Q: The target is a DUF3343 domain-containing protein from Aminiphilus: MPLTSVPWVYALFVTASDGMRLAAELKRRGTACTLCPTPRHLAKSCGLALRFAPEDEAAVRAAASSVAVEARYVREASEERGLAP

The starting binder is a nanobody, numbered sequentially along its chain: QVQLVETGGGLVQPGGSLRLSCTASGFTISGLILTWYRQAPGKQRELVAVIMEKPNFTNYTDSVRGRFTISRDNTKNMVYLQMNSLKPEDTAVYYCNVFLSNSWGQGTQVTVSS

Modelled complex:
């Protein structure tokens, strides 16, 4: 049985600088996250995104507020089991 | 002991080119996210370029996209910024850094004037 993919949340930014600033703040707080290229299937952005687990979204949003970074959050659709949200 | 030293700055005319170099010592850059920032007189330090190794990825601030190229040479432990089609608004002190490092070098001055 292959492991189902775990959905990620991506924070998308107007500028790469905003992405770097949020990532630095999250690392200071010890919140796991990964800077990555924006996945090609997601909405247009500056091309740099921040990927994190859905359970960390509240912490990520709090960090973004604290450093005045505006981000759009996109969760990958994950239908590993079942057919409806 | 951990150091980043920027070189290659200078005075150039608009339209000119410069190649900046950044030498890392005391640590290896392999696997690290590397950046160039710049700070113009009276302005905040701003991101210019970023390079990641896994995945292989580069990105740039909009004002330099298409004109500047960041690159790395892990065997020489060096990071570069090729700057083409330089404009007066590119005048700044340029710094390289490792993402999440608080240790900044002295930078290298780039002055673009006619």
């Amino acid at each position: 049985m292959p492991l189902t993919s775990v959905p990620w949340v991506y924070a998308l930014f107007v500028t790469a600088s905003d992405g770097m600033r949020l990532a630095a703040e999250l690392k200071r707080r010890g919140t796991a996250c990964t800077l990555c290229p924006t996945p090609r299937h997601l909405a247009k952005s500056c091309g740099l995104a921040l990927r994190f687990a859905p359970e960390d979204e509240a912490a990520v949003r709090a960090a973004a507020s604290s450093v005045a970074v505006e981000a759009r959050y996109v969760r990958e659709a994950s239908e590993e089991r079942g057919l409806a949200p | 002991q951990v150091q980043l030293v920027e070189t290659g700055g200078g005075l150039v005319q608009p339209g000119g080119s410069l190649r900046l170099s950044c030498t890392a010592s005391g640590f290896t850059i392999s696997g690290l996210i590397l950046t160039w920032y710049r700070q113009a007189p009276g302005k905040q330090r701003e991101l210019v370029a970023v390079i990641m190794e896994k995945p292989n990825f580069t990105n740039y601030t909009d004002s330099v996209r298409g004109r500047f190229t960041i690159s790395r040479d892990n065997t020489k432990n060096m990071v570069y910024l090729q700057m083409n089609s330089l404009k007066p608004e590119d005048t700044a002190v340029y710094y390289c850094n490792v993402f999440l490092s608080n240790s900044w070098g002295q930078g290298t001055q780039v002055t673009v004037s006619s």

A: All structures and binding effects here come from computation, not from measurement.

Q: What happens when the binder's Ser101, in CDR3, is swapped to Thr?

A: Ser101 has no steady contact with the target, and the swap is predicted to be harmless. Thr makes no lasting contact either, so the starting design remains the reference.

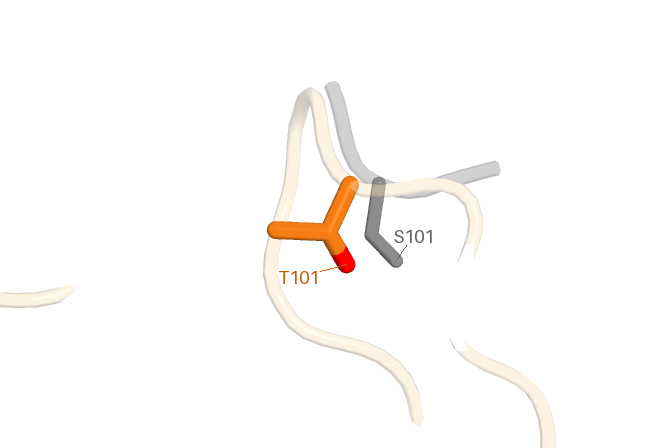
Ser101 to Thr, with no target residue near enough to draw; close-ups show old side chains in gray, new ones in orange and target residues in blue. Each close-up shows one of several predicted models, with close polar atoms joined by dashes; some don't hold up in repeat predictions, and the text doesn't count them.

Q: What about Ile33 to Leu, in CDR1?

A: Ile33 rests against the target's Leu35. The mutant is predicted to bind much more weakly, and no reliable pose emerges. Leu is just as large and hydrophobic, so the branching of Ile may matter.

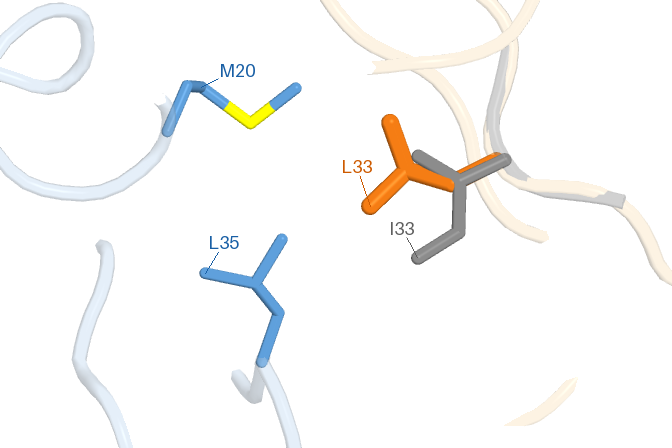
Ile33 to Leu, laid onto the reference pose near target Met20 and Leu35.

Q: And Ile33 to Phe?

A: This replaces the same contact with target Leu35, and it is strongly disfavored by the calculation. Again the binder's placement is uncertain. The spot seems to need a particular shape, which neither Leu nor a ring supplies.

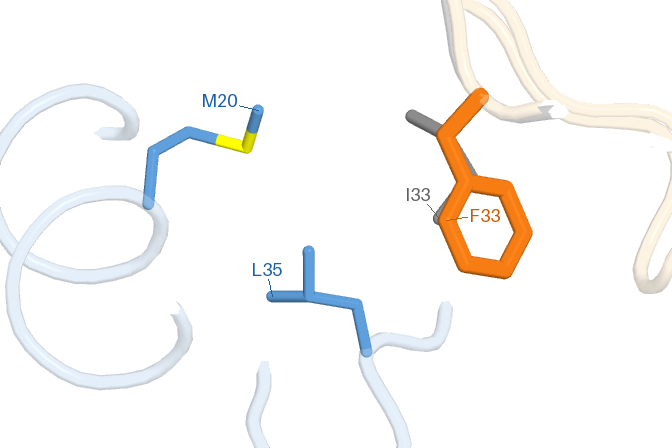
Ile33 to Phe, laid onto the reference pose near target Met20 and Leu35.

Q: How does Pro55 to Gly with Phe57 to His fare?

A: Both CDR2 residues touch the target's Pro37, and Phe57 also reaches its Leu48. The pair is predicted to diminish binding sharply, leaving no dependable pose. Gly may loosen the loop and His offers a more polar ring, but their effects cannot be separated.

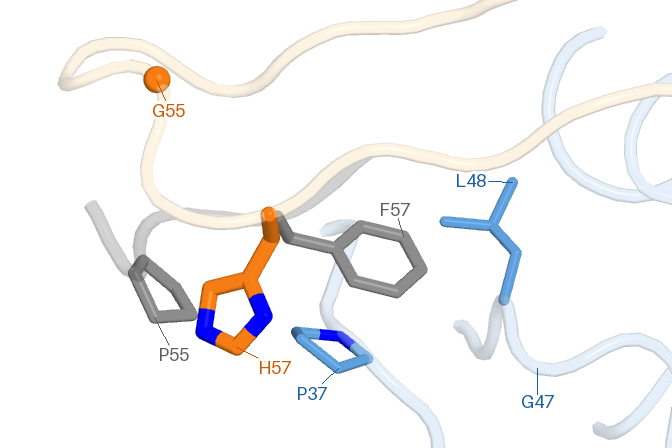
Pro55 to Gly and Phe57 to His, laid onto the reference pose near target Pro37, Gly47 and Leu48.

Q: What about Thr35 to Val with Phe57 to Trp?

A: Thr35, in CDR1, only grazes the target's Met20, while Phe57 lies against its Pro37 and Leu48. Together the swaps are predicted to be harmful. Without a trustworthy pose, the contacts cannot show whether the lost hydroxyl or the larger ring is responsible.

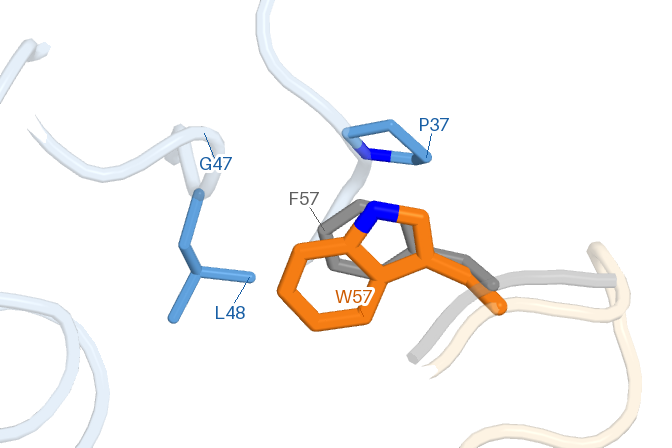
Phe57 to Trp, near target Pro37, Gly47 and Leu48.

Q: And Pro55 to Phe with Phe57 to Met?

A: The old residues share the target's Pro37, with Phe57 also on its Leu48. This mutant is predicted to bind more tightly and becomes the reference. Met57 keeps both contacts, while Phe55 spreads over target Thr34, Cys36 and Pro37. The wider coverage plausibly helps, even though the binder's Lys54 now sits near the target's like-charged Arg51.

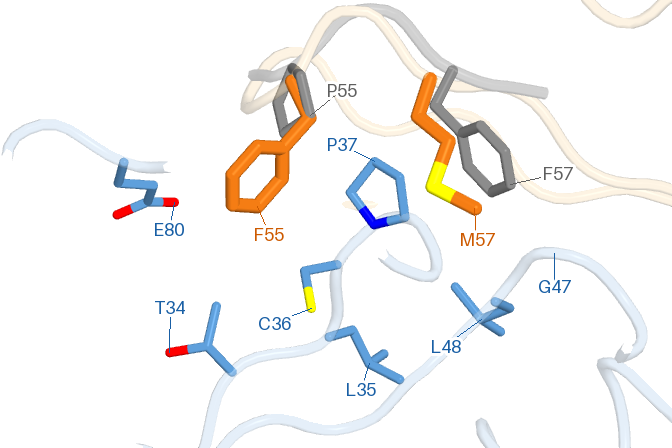
Pro55 to Phe and Phe57 to Met, with target residues including Thr34, Cys36, Pro37 and Leu48.

Q: What does Phe55 to Leu do?

A: Phe55 covers the target's Thr34, Cys36 and Pro37. The swap is predicted to be very harmful, and the binder finds no convincing pose. Hydrophobicity alone appears insufficient here, and the flat ring may be what fits.

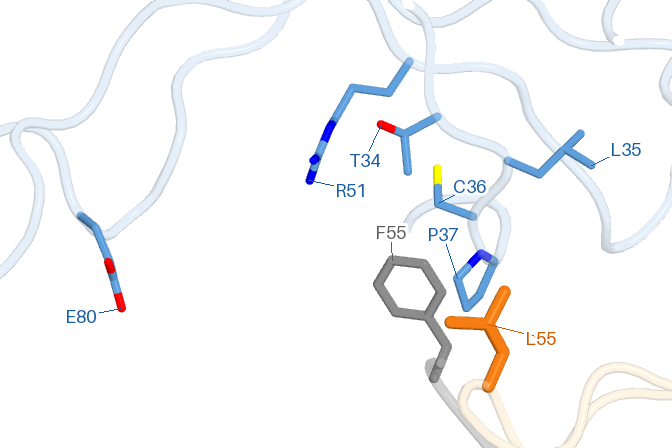
Phe55 to Leu, with target residues including Thr34, Cys36 and Pro37.

Q: What about Phe55 to Val with Met57 to Tyr?

A: Phe55 lies on that same patch, and Met57 on the target's Pro37 and Leu48. The calculation disfavors the pair. In a shifted pose, Tyr57 keeps those contacts and hydrogen-bonds to the backbone of target Gly47. However, Val55 reaches only Pro37, and the binder's Asn59 loses its bond to the target's Cys46 backbone. Those losses may outweigh the new bond.

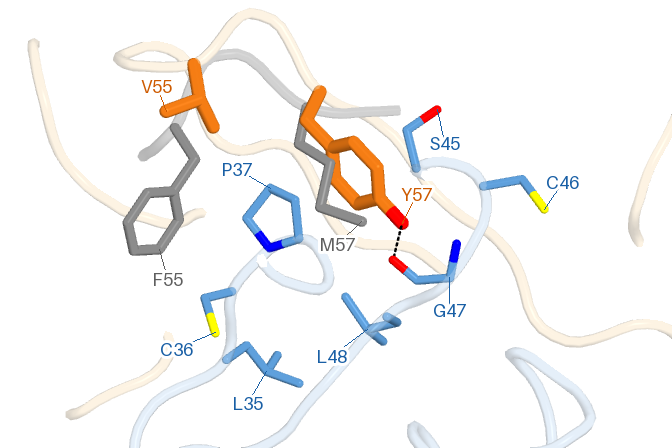
Phe55 to Val and Met57 to Tyr, with target residues including Cys36, Pro37, Gly47 and Leu48.

Q: And Met52 to Leu with Met57 to Tyr?

A: Met52, also in CDR2, touches the target's Leu35, and Met57 its Pro37 and Leu48. This combination is predicted to boost binding, so it becomes the reference. Leu52 contacts target Leu35, Cys36 and Leu48, while Tyr57 leans on Pro37 and hydrogen-bonds to the backbone of Gly47 and Leu48. Fuller packing and the added bonds could both contribute.

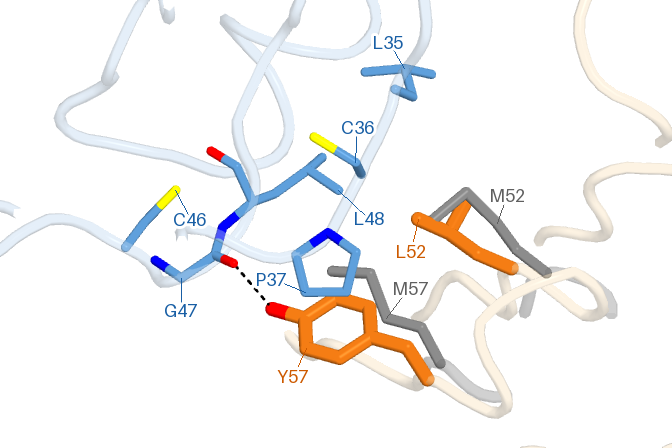
Met52 to Leu and Met57 to Tyr, with target residues including Leu35, Cys36, Pro37, Gly47 and Leu48.

Q: How does Phe55 to Asn with Tyr57 to Arg turn out?

A: These rings flank the target's Pro37, and Tyr57 also bonds to its backbone. Much weaker binding is predicted, with no reliable pose. Two polar side chains are probably a poor match for this largely nonpolar patch.

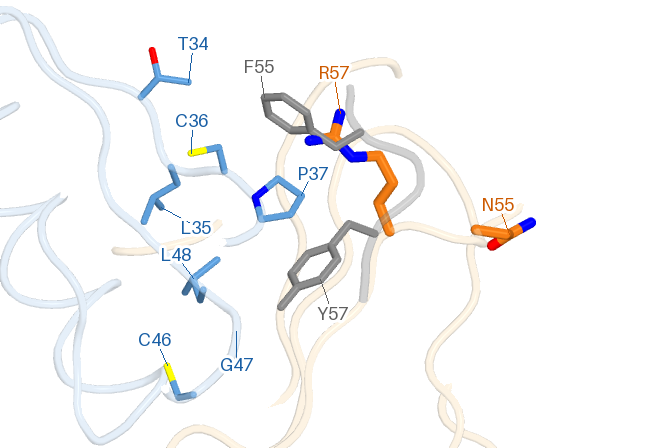
Phe55 to Asn and Tyr57 to Arg, laid onto the reference pose near target Thr34, Pro37, Gly47 and Leu48.

Q: What about Asn102 to Asp, in CDR3?

A: Asn102 makes no lasting target contact, and the swap leaves predicted binding about the same. Asp also stays clear, so its charge presumably has little to act on. The reference stands.

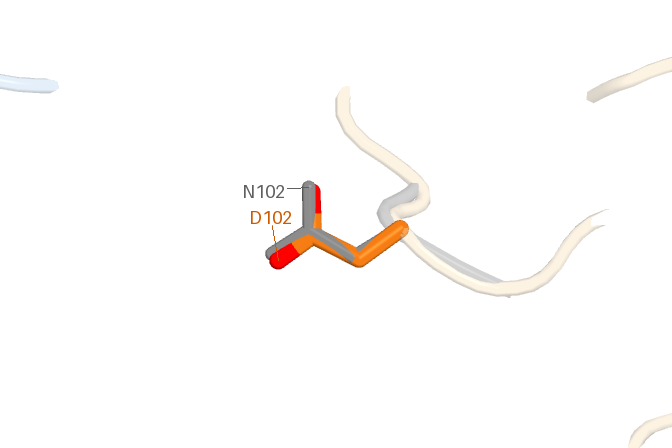
Asn102 to Asp, with no target residue near enough to draw.

Q: And Ser30 to Arg with Phe55 to Asn?

A: Ser30, in CDR1, has no steady contact, whereas Phe55 covers target Thr34, Cys36 and Pro37. The mutant is disfavored by the calculation. Neither new residue engages the target, and Tyr57 loses its bond to the target's Leu48 backbone. The missing ring is the likelier cause, though it is not isolated here.

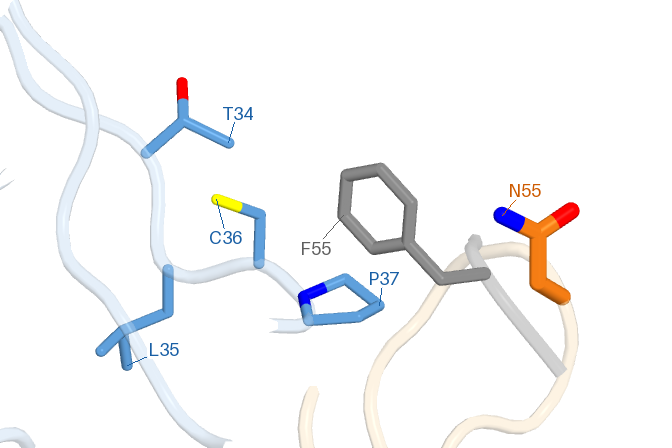
Phe55 to Asn, near target Thr34, Leu35, Cys36 and Pro37.

Q: What happens with Phe55 to Tyr and Tyr57 to Ala?

A: Both old residues touch the target's Pro37, with Tyr57 adding its backbone bonds. The swaps are predicted to diminish binding. Ala57 still touches Pro37 but has no hydroxyl to make those bonds, and Tyr55 holds no steady contact despite its ring. Either loss could explain the result.

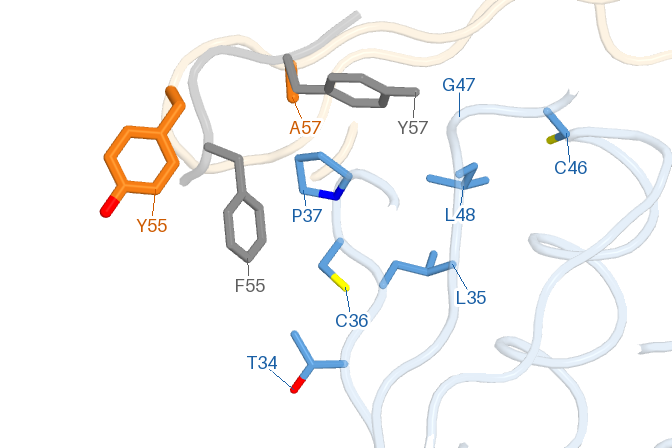
Phe55 to Tyr and Tyr57 to Ala, with target residues including Thr34, Pro37, Gly47 and Leu48.

Q: What about Tyr57 to Trp with Leu100 to Gln?

A: Tyr57 bonds to the backbone of target Gly47 and Leu48, and Leu100, in CDR3, rests on the target's helical Ala24 and Lys27. The pair is predicted to be harmless but no better, so the reference is unchanged. Trp57 sits against target Pro37, Gly47 and Leu48 without hydrogen bonds, while the backbone of Gln100 bonds to Lys27. A loss and a gain may be cancelling.

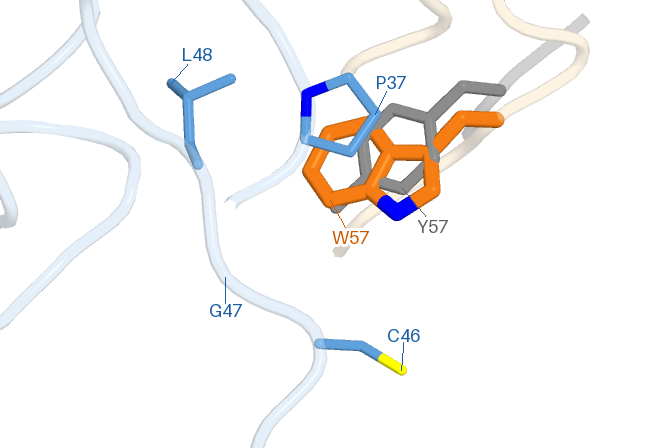
Tyr57 to Trp, near target Pro37, Cys46, Gly47 and Leu48.

Q: And Leu52 to Phe?

A: Leu52 nestles against the target's Leu35, Cys36 and Leu48. The calculation strongly disfavors this swap. Phe keeps those contacts and adds Pro37, but the pose shifts and the binder's Leu47 leaves target Ala16 and Ser17. The ring may be too bulky to let the rest of the binder settle.

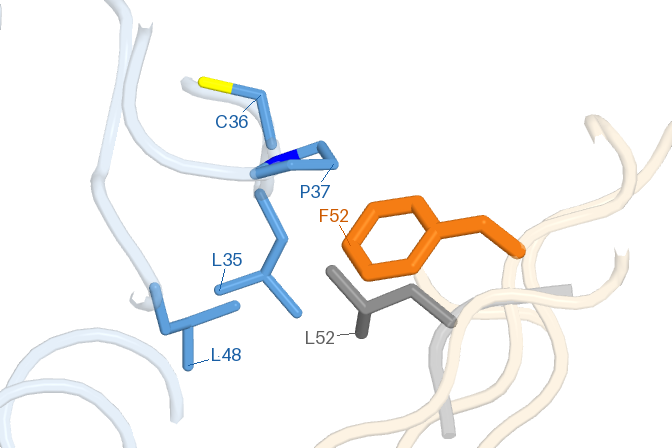
Leu52 to Phe, near target Leu35, Cys36, Pro37 and Leu48.

Q: What does Phe55 to Arg do?

A: It replaces the ring lying on target Thr34, Cys36 and Pro37, and is predicted to diminish binding greatly. Arg finds no steady contact, and Tyr57 loses its bond to target Leu48. A flexible, charged chain seems unable to stand in for the ring.

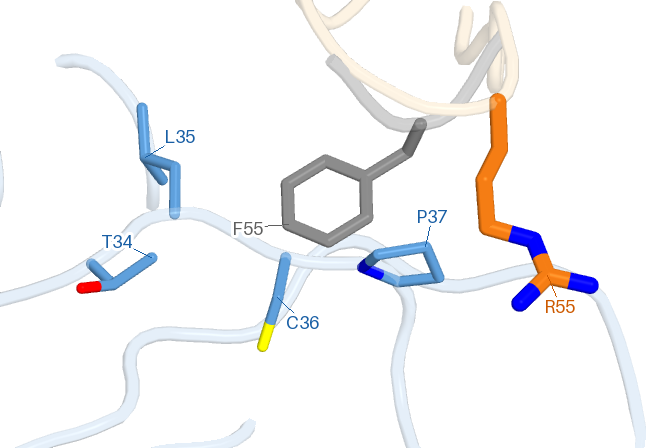
Phe55 to Arg, near target Thr34, Leu35, Cys36 and Pro37.

Q: What about Leu100 to Gln by itself?

A: Leu100 touches the target's Ala24 and Lys27. The swap is predicted to be helpful, and this mutant becomes the reference. Gln hydrogen-bonds to target Thr34, and the pose shifts so that the binder's framework Tyr37 takes over Ala24 and Lys27. The amide probably adds a polar anchor without leaving the helix bare. This also suggests that Trp57 offset the benefit in the earlier pair.

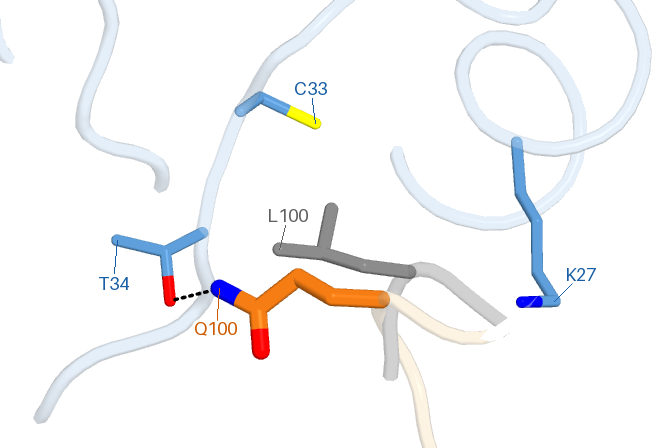
Leu100 to Gln, with the old binder laid onto the new pose near target Lys27, Cys33 and Thr34.

Q: And Val50 to Tyr with Ser101 to Ala?

A: Val50, in CDR2, just brushes the target's Met20 and Leu35, and the backbone of Ser101 now bonds to its Lys27. The mutant is predicted to bind more weakly. Tyr50 reaches target Ala16, Met20 and Leu48, but the pose shifts, and both Ala101 and the binder's Tyr37 lose hold of the helix. The large ring may push the binder aside, though the loss of Ser could also matter.

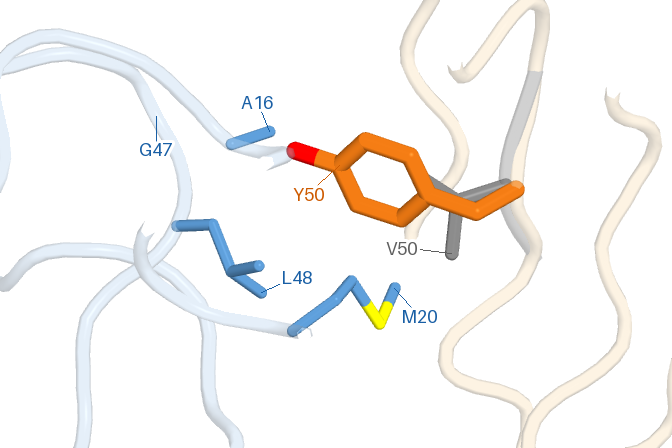
Val50 to Tyr, with the old binder laid onto the new pose near target Ala16, Met20, Gly47 and Leu48.

Q: Which design is best overall?

A: It is the one carrying Met52 to Leu, Pro55 to Phe, Phe57 to Tyr and Leu100 to Gln. It has a confidently modelled interface and is predicted to bind much more tightly than the start.

Its sequence is: QVQLVETGGGLVQPGGSLRLSCTASGFTISGLILTWYRQAPGKQRELVAVILEKFNYTNYTDSVRGRFTISRDNTKNMVYLQMNSLKPEDTAVYYCNVFQSNSWGQGTQVTVSS

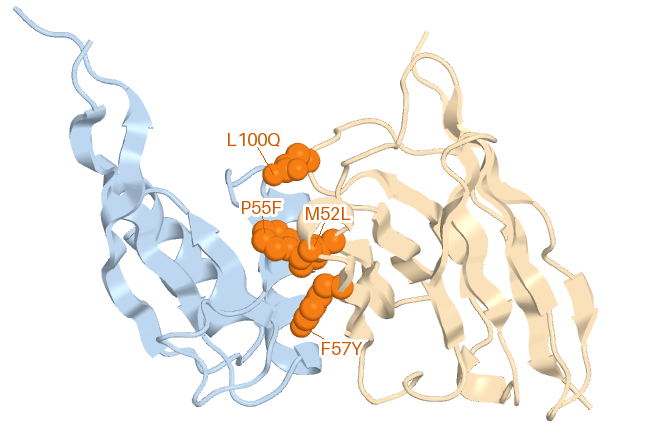
The final complex, with the target pale blue, the binder pale orange and side chains that differ from the start as orange spheres.

Q: What does this target want from a binder?

A: The predictions favor close-fitting CDR2 side chains over the target's Leu35, Cys36, Pro37 and Leu48. That means Leu rather than a bulky ring at 52, Phe at 55, and Tyr at 57, where it can both pack and hydrogen-bond to the target's backbone. Phe55 touches only Pro37 in the final pose, yet every mutant that replaces it is disfavored.

In CDR3, they favor Gln100 bonding to target Thr34, beside Phe99, which spans the target's helix and strand. Target Lys27 draws hydrogen bonds from the binder's Asn97 and the CDR3 backbone, with framework Tyr37 and Trp104 packed against it.

They argue against Leu or Phe in place of Ile33 and against small or polar residues at 55. Extra bulk at 52, and possibly at 50, is also best avoided, since it adds local contacts but appears to unseat the wider interface.